# Mutating a helical minibinder against a yeast carbonic anhydrase

The target was a carbonic anhydrase from the yeast family Pichiaceae, an enzyme that interconverts carbon dioxide and bicarbonate. The sequence used may represent a single domain of the protein.

Target sequence: MTSETNKPFTLSKNSTIEDFEAANKASTDQLKVSKPEILEISGKGQSPHTLWIGCSDSRVNECTALGCVPGEIFTVRNIGNVVTTGDLACISAIQFAIESLKVKRVVVCGHTDCGGMWGALSSNKANGPLDNWLLPVRNVRLEHLDELDAITDGPQKNAKLSELNVLHSVEVVRRHPSFVKAHKECGVEVYGLLYDVKTGYLKQVSSAGEAARKIEEVFDLGGK

Starting sequence of the 92-residue minibinder: RNEYEEYYMYFYAYELYDEFEYFLRYYRYENDDDDDELADEFRREFLDALRNINSEEELQALMQFANNFNREFYDDDFSLEEELEEFRELFR

The site was largely helical. It ran from target E99 and P177, across a patch formed by T85, I91, V172, R175 and H176, to a region around N139, L142 and E143. Beside it lay the target stretch from R213 to F219. The binder laid its first helix along this surface, with the second helix meeting target F219 and the third reaching target N132 and L135.

All structures and effects on binding described here were computed, and none was observed experimentally. Each candidate was made by mutating the parent, the best design up to that point, and was compared with it.

## Candidate 1: F11->W

Binder F11, in the first helix, packed against target T85, I91, V172, R175, H176 and P177. With tryptophan in its place, the candidate came out behind in the prediction and was discarded. W11 formed a hydrogen bond to the backbone of target R175 but lost V172, as did binder E15, while binder L47 lost target F219. The larger ring probably fitted this patch less well, at a cost the hydrogen bond did not repay.

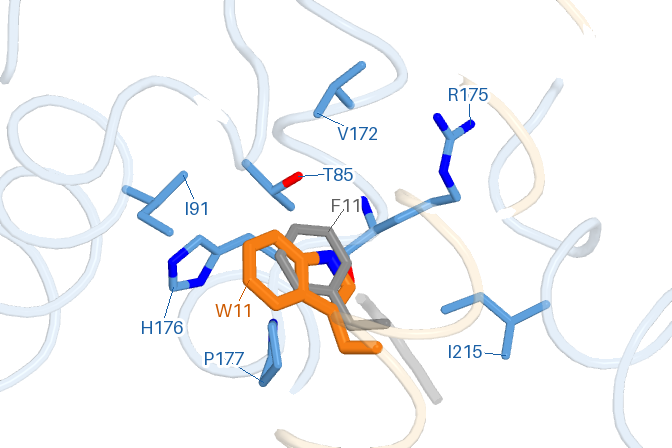
F11->W is shown with target T85, I91, V172, R175, H176, P177 and I215, with the old side chain in gray, the new one in orange and target residues in blue. Dashes in these pictures mark polar contacts in a single prediction; the discussion ignores those that don't recur across predictions.

## Candidate 2: Y29->K

Further along the first helix, Y29 rested on target L142 and L145. Changing it to lysine left the prediction about level, so the parent stood. K29 gave up both leucines for a salt bridge with target D146, and some packing appeared elsewhere, including binder F11 against target I215. The gains and losses may have roughly cancelled.

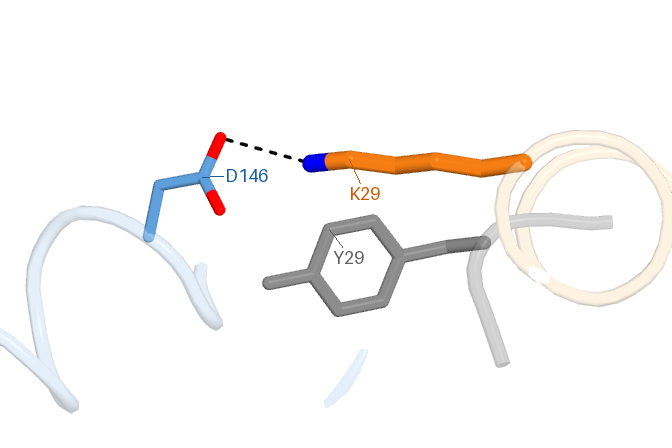
Y29->K is shown near target D146, with the old binder laid onto the new pose.

## Candidate 3: Y4->K + Y10->N + Y22->H

Three tyrosines of the first helix were replaced together. Y4 had hydrogen-bonded to target E99 and touched P177, Y10 had lain against target F219 and L221, and Y22 had touched target N139 and hydrogen-bonded to E143.

The candidate came out neither ahead nor behind in the prediction and was not kept. K4 formed a salt bridge with E99, N10 retained only L221, and H22 preserved the tyrosine's partners. The set was tolerated, although opposing effects could have been hidden within it.

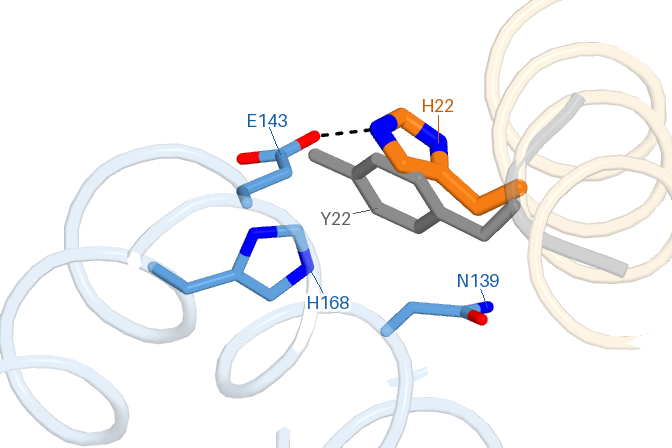
Y22->H is shown with target N139, E143 and H168.

## Candidate 4: Y4->K + Y7->E + Y29->R

These mutations lay toward both ends of the first helix. At one end, Y4 met target E99 and P177, and Y7 also touched P177. At the other, Y29 covered target L142 and L145.

This combination came out ahead in the prediction and became the parent. K4 paired with E99, E7 still touched P177, and R29 formed a salt bridge with target D146 while staying against L145. Binder Y26 gained target L145 and Y74 gained target R138, although a few contacts were lost, including binder Y22 with target N139.

Placing positive charges opposite acidic residues at both ends plausibly helped, and arginine kept some packing that lysine at position 29 had lost. No mutation was isolated, however, and K4 had already appeared in a candidate that made no headway.

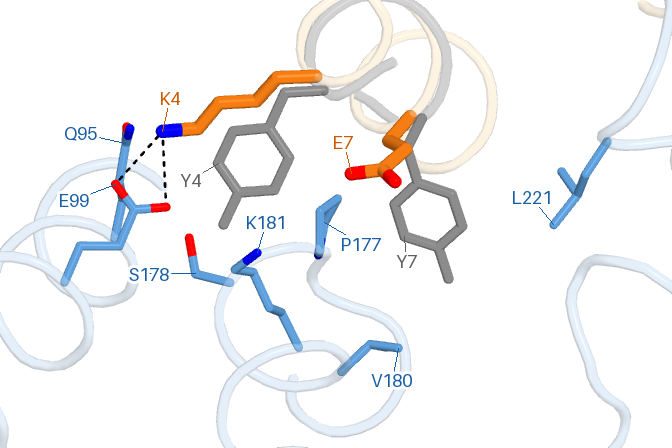
Y4->K and Y7->E are shown with target Q95, E99, P177, S178, V180, K181 and L221.

## Candidate 5: E30->Y

Binder E30, next to the new arginine, had no consistent contact with the target. The prediction hardly moved when it became tyrosine, and glutamate was retained. Y30 found no steady partner either, suggesting that this position lay outside the working interface.

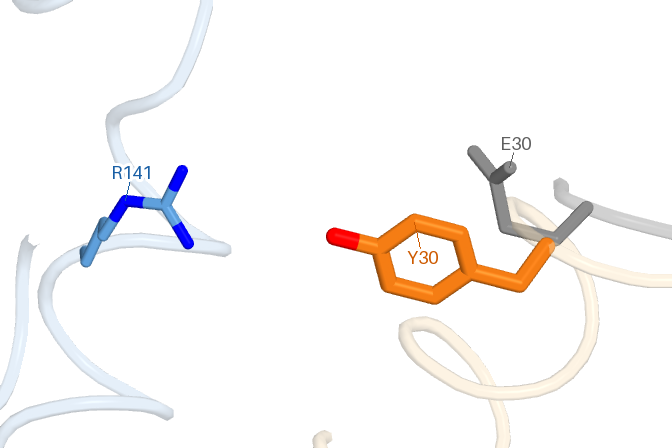
E30->Y is shown near target R141, with the old binder laid onto the new pose.

## Candidate 6: F23->I

In the current parent, F23 of the first helix packed against target N139 and L142. Isoleucine put the candidate ahead in the prediction and was carried forward.

I23 itself touched only N139, but the third helix made new contacts. Binder N70 hydrogen-bonded to target N139, F73 packed against L142, and Y74 hydrogen-bonded to the backbone of R138, while binder R71 lost target N132. The smaller side chain may have given that helix room to settle against the target.

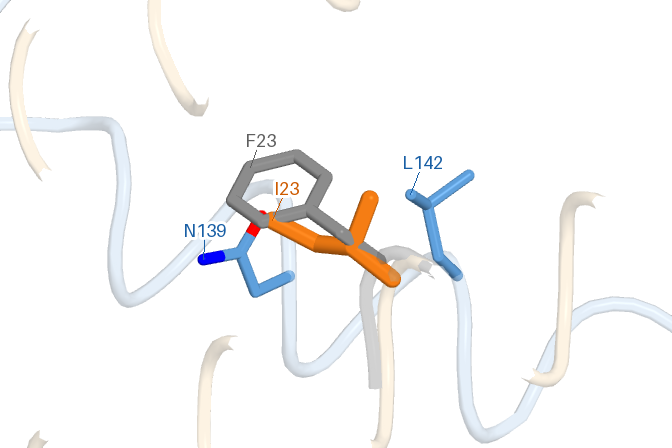
F23->I is shown with target N139 and L142.

## Candidate 7: Y12->V

Binder Y12, in the first helix, lay against target T85 and I91. The valine candidate finished roughly even with the parent in the prediction and was set aside. V12 kept T85 but no longer reached I91, and binder I23 lost target N139. A small nonpolar side chain apparently sufficed here.

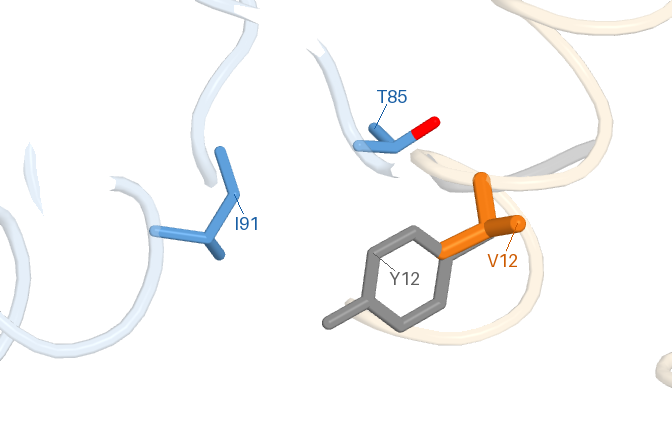
Y12->V is shown with target T85 and I91.

## Candidate 8: K4->L + Y10->R + Y14->W

In the parent's first helix, K4 paired with target E99 and Y10 touched target F219 and L221. Y14 packed among target R175, R213, I215, V218 and F219, hydrogen-bonding to R213 and its backbone.

Mutating all three left the candidate far behind in the prediction, and it was dropped. L4 had no stable partner, R10 only grazed target I215, E216 and F219, and W14 lost R213 and F219. The salt bridges from binder D18 and E21 to R213 also vanished. Disruption around R213 was a plausible cause, since tryptophan lacks the tyrosine hydroxyl, but the other mutations could have contributed.

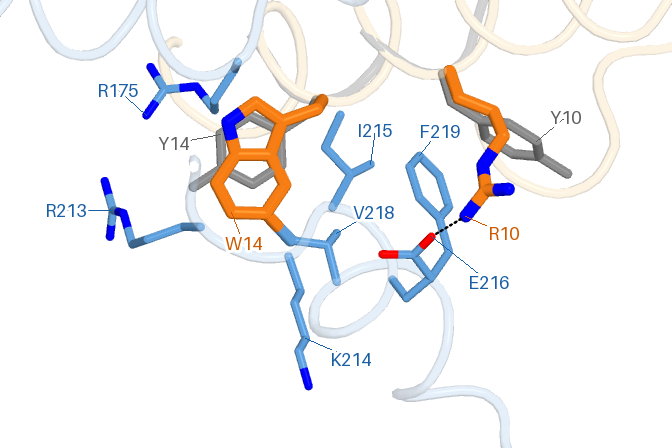
Y14->W and Y10->R are shown with target R175, R213, K214, I215, E216, V218 and F219.

## Candidate 9: Y12->D

Y12, still packed against target T85 and I91, was next changed to aspartate. This candidate fell far behind in the prediction and was rejected. It could not be placed reliably on the target, so no new contacts could be assigned. Since valine had been tolerated, the likely problem was charge rather than size, as a carboxylate is costly to bury against a largely nonpolar surface.

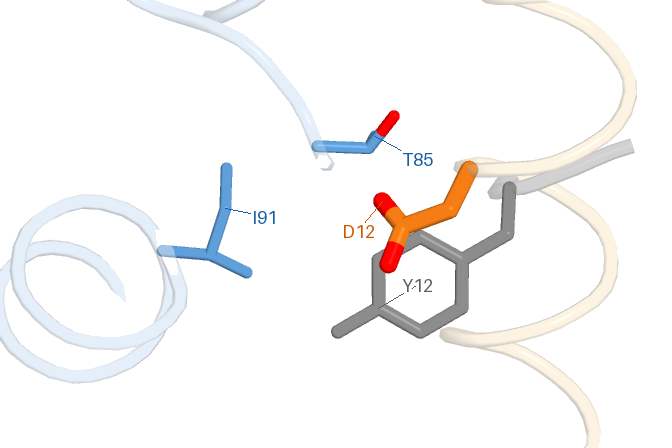
Y12->D is shown with target T85 and I91, with the variant laid onto the earlier design's pose.

## Candidate 10: Y8->V

Binder Y8, one helical turn earlier, packed against target H176 and P177 and hydrogen-bonded to S178. With valine, the design came out far behind in the prediction, so tyrosine stayed. The position of the bound candidate was uncertain. Valine probably could not cover the same surface, and its side chain cannot form a hydrogen bond.

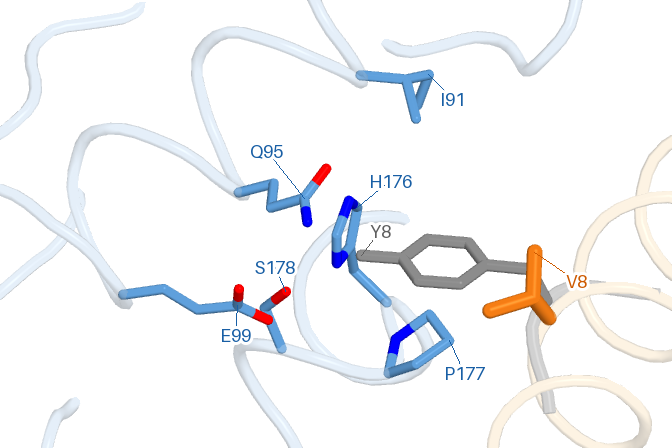
Y8->V is shown with target I91, Q95, E99, H176, P177 and S178.

## Candidate 11: Y8->E + F11->Y + A13->R

These mutations clustered in the first helix. Y8 met target H176, P177 and S178, F11 occupied the patch around target I91, V172 and I215, and A13 touched target F219.

The prediction placed this candidate far behind the parent, which was retained. No trustworthy bound arrangement emerged. Each mutation brought a polar or charged group to a packing position, and their effects could not be separated, although removing Y8 alone had already been very damaging.

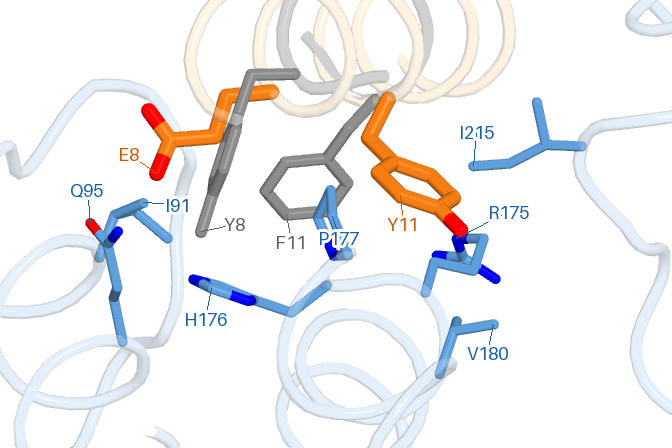
F11->Y and Y8->E are shown with target I91, Q95, R175, H176, P177, V180 and I215, with the variant laid onto the earlier design's pose.

## Candidate 12: Y22->H

By this stage, binder Y22 touched only target E143. Histidine, tried earlier in combination, came out ahead in the prediction on its own and passed into the parent. H22 likewise packed against E143, so the contacts did not explain the gain. A smaller polar ring may simply have suited this acidic neighbour.

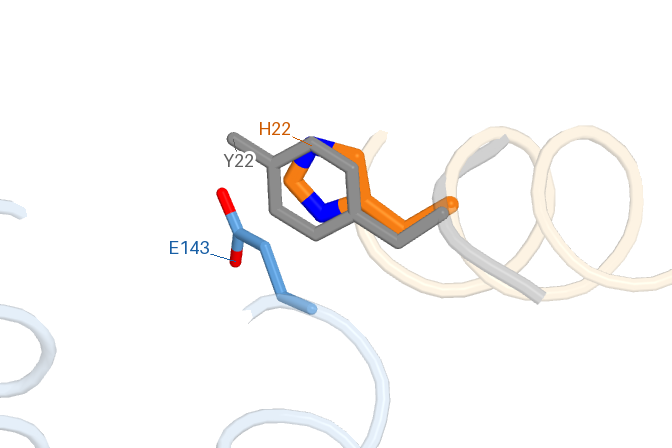
Y22->H is shown with target E143.

## Candidate 13: L47->K

L47, in the binder's second helix, packed against target F219. Lysine sent the candidate far behind in the prediction and was not adopted. K47 touched V218 instead, binder Y10 also lost F219, and target R213 lost its packing with binder Y14 and its salt bridge with E21. The leucine probably completed a hydrophobic enclosure around F219, and a charge there appeared to unsettle the neighbouring contacts.

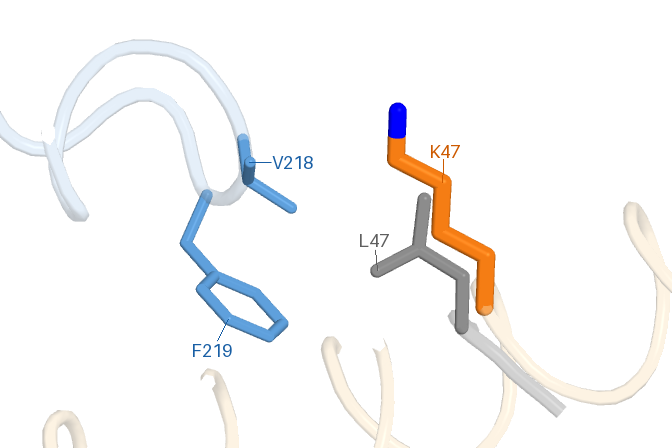
L47->K is shown with target V218 and F219.

## Candidate 14: Y12->M + Y26->L + L47->K

The same lysine was combined with two mutations in the first helix. In the parent, Y12 touched target T85 and I91, Y26 covered target L142 and L145, and L47 met target F219.

This candidate, too, ended far behind in the prediction and was discarded. M12 kept only T85 and L26 only L142. K47 packed against V218 and hydrogen-bonded to its backbone, while binder R51 lost its own bond to that backbone and R29 lost target D146. Because L47->K alone had caused a large setback, little could be concluded about the other two mutations.

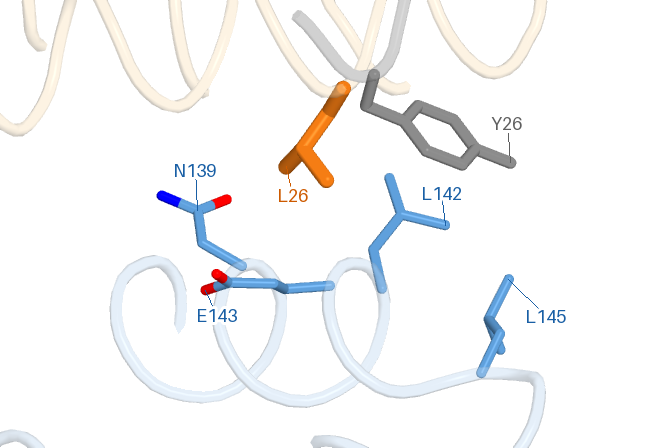
Y26->L is shown with target N139, L142, E143 and L145.

## Candidate 15: Y10->N

Binder Y10 lay against target F219 in the parent. Asparagine made no appreciable difference to the prediction, and tyrosine was kept. N10 touched target L221 instead, while binder Y17 picked up F219 and E19 hydrogen-bonded to target N139. These contacts may have compensated for the missing ring.

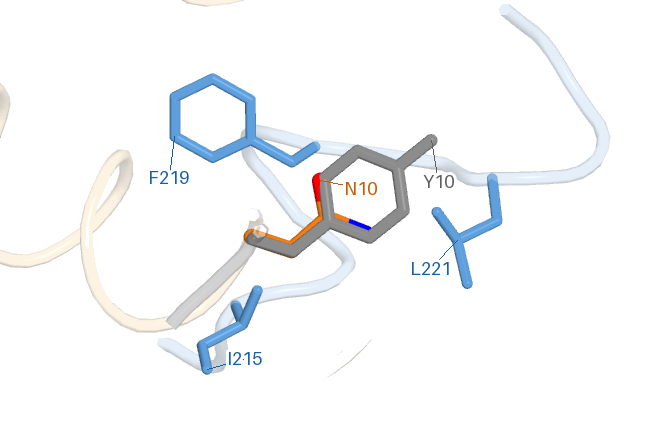
Y10->N is shown with target I215, F219 and L221.

## The resulting design

The best design was candidate 12, carrying Y4->K + Y7->E + Y22->H + F23->I + Y29->R. It came out far ahead of the starting binder in the prediction, and its interface was modelled with confidence.

Final sequence: RNEKEEEYMYFYAYELYDEFEHILRYYRRENDDDDDELADEFRREFLDALRNINSEEELQALMQFANNFNREFYDDDFSLEEELEEFRELFR

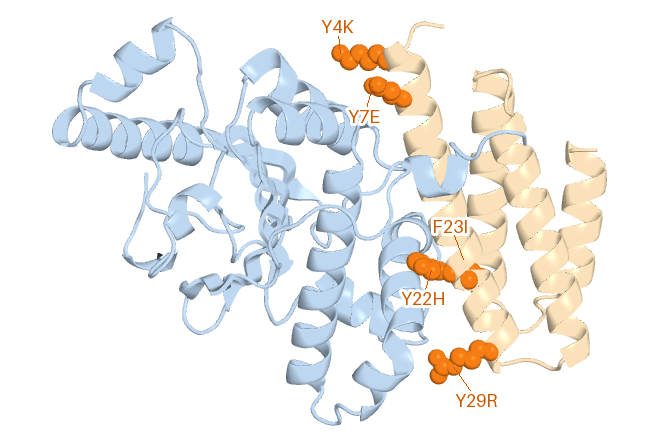
The whole final complex is shown with the target in pale blue, the binder in pale orange and the side chains that differ from the start as orange spheres.

## What this target wants from a binder

The predictions favored an aromatic and hydrophobic centre. Tyrosine at binder position 8 suited target H176, P177 and S178, phenylalanine at 11 suited the patch around I91 and V172, and leucine at 47 helped enclose F219. Position 12 accepted a large or small uncharged side chain. Binder Y14, D18 and E21 held target R213 in the best design, although none was tested alone.

Toward the edges, the predictions favored isoleucine over phenylalanine at binder position 23 and histidine over tyrosine at 22. Lysine at 4 and arginine at 29, facing target E99 and D146, were favored as a set with glutamate at 7. Position 10 tolerated asparagine, and position 30 gained nothing from tyrosine.

The changes to avoid, according to the predictions, were shortening binder Y8 to valine, enlarging F11 to tryptophan, and introducing charge at the packing positions, as with aspartate at 12 or lysine at 47.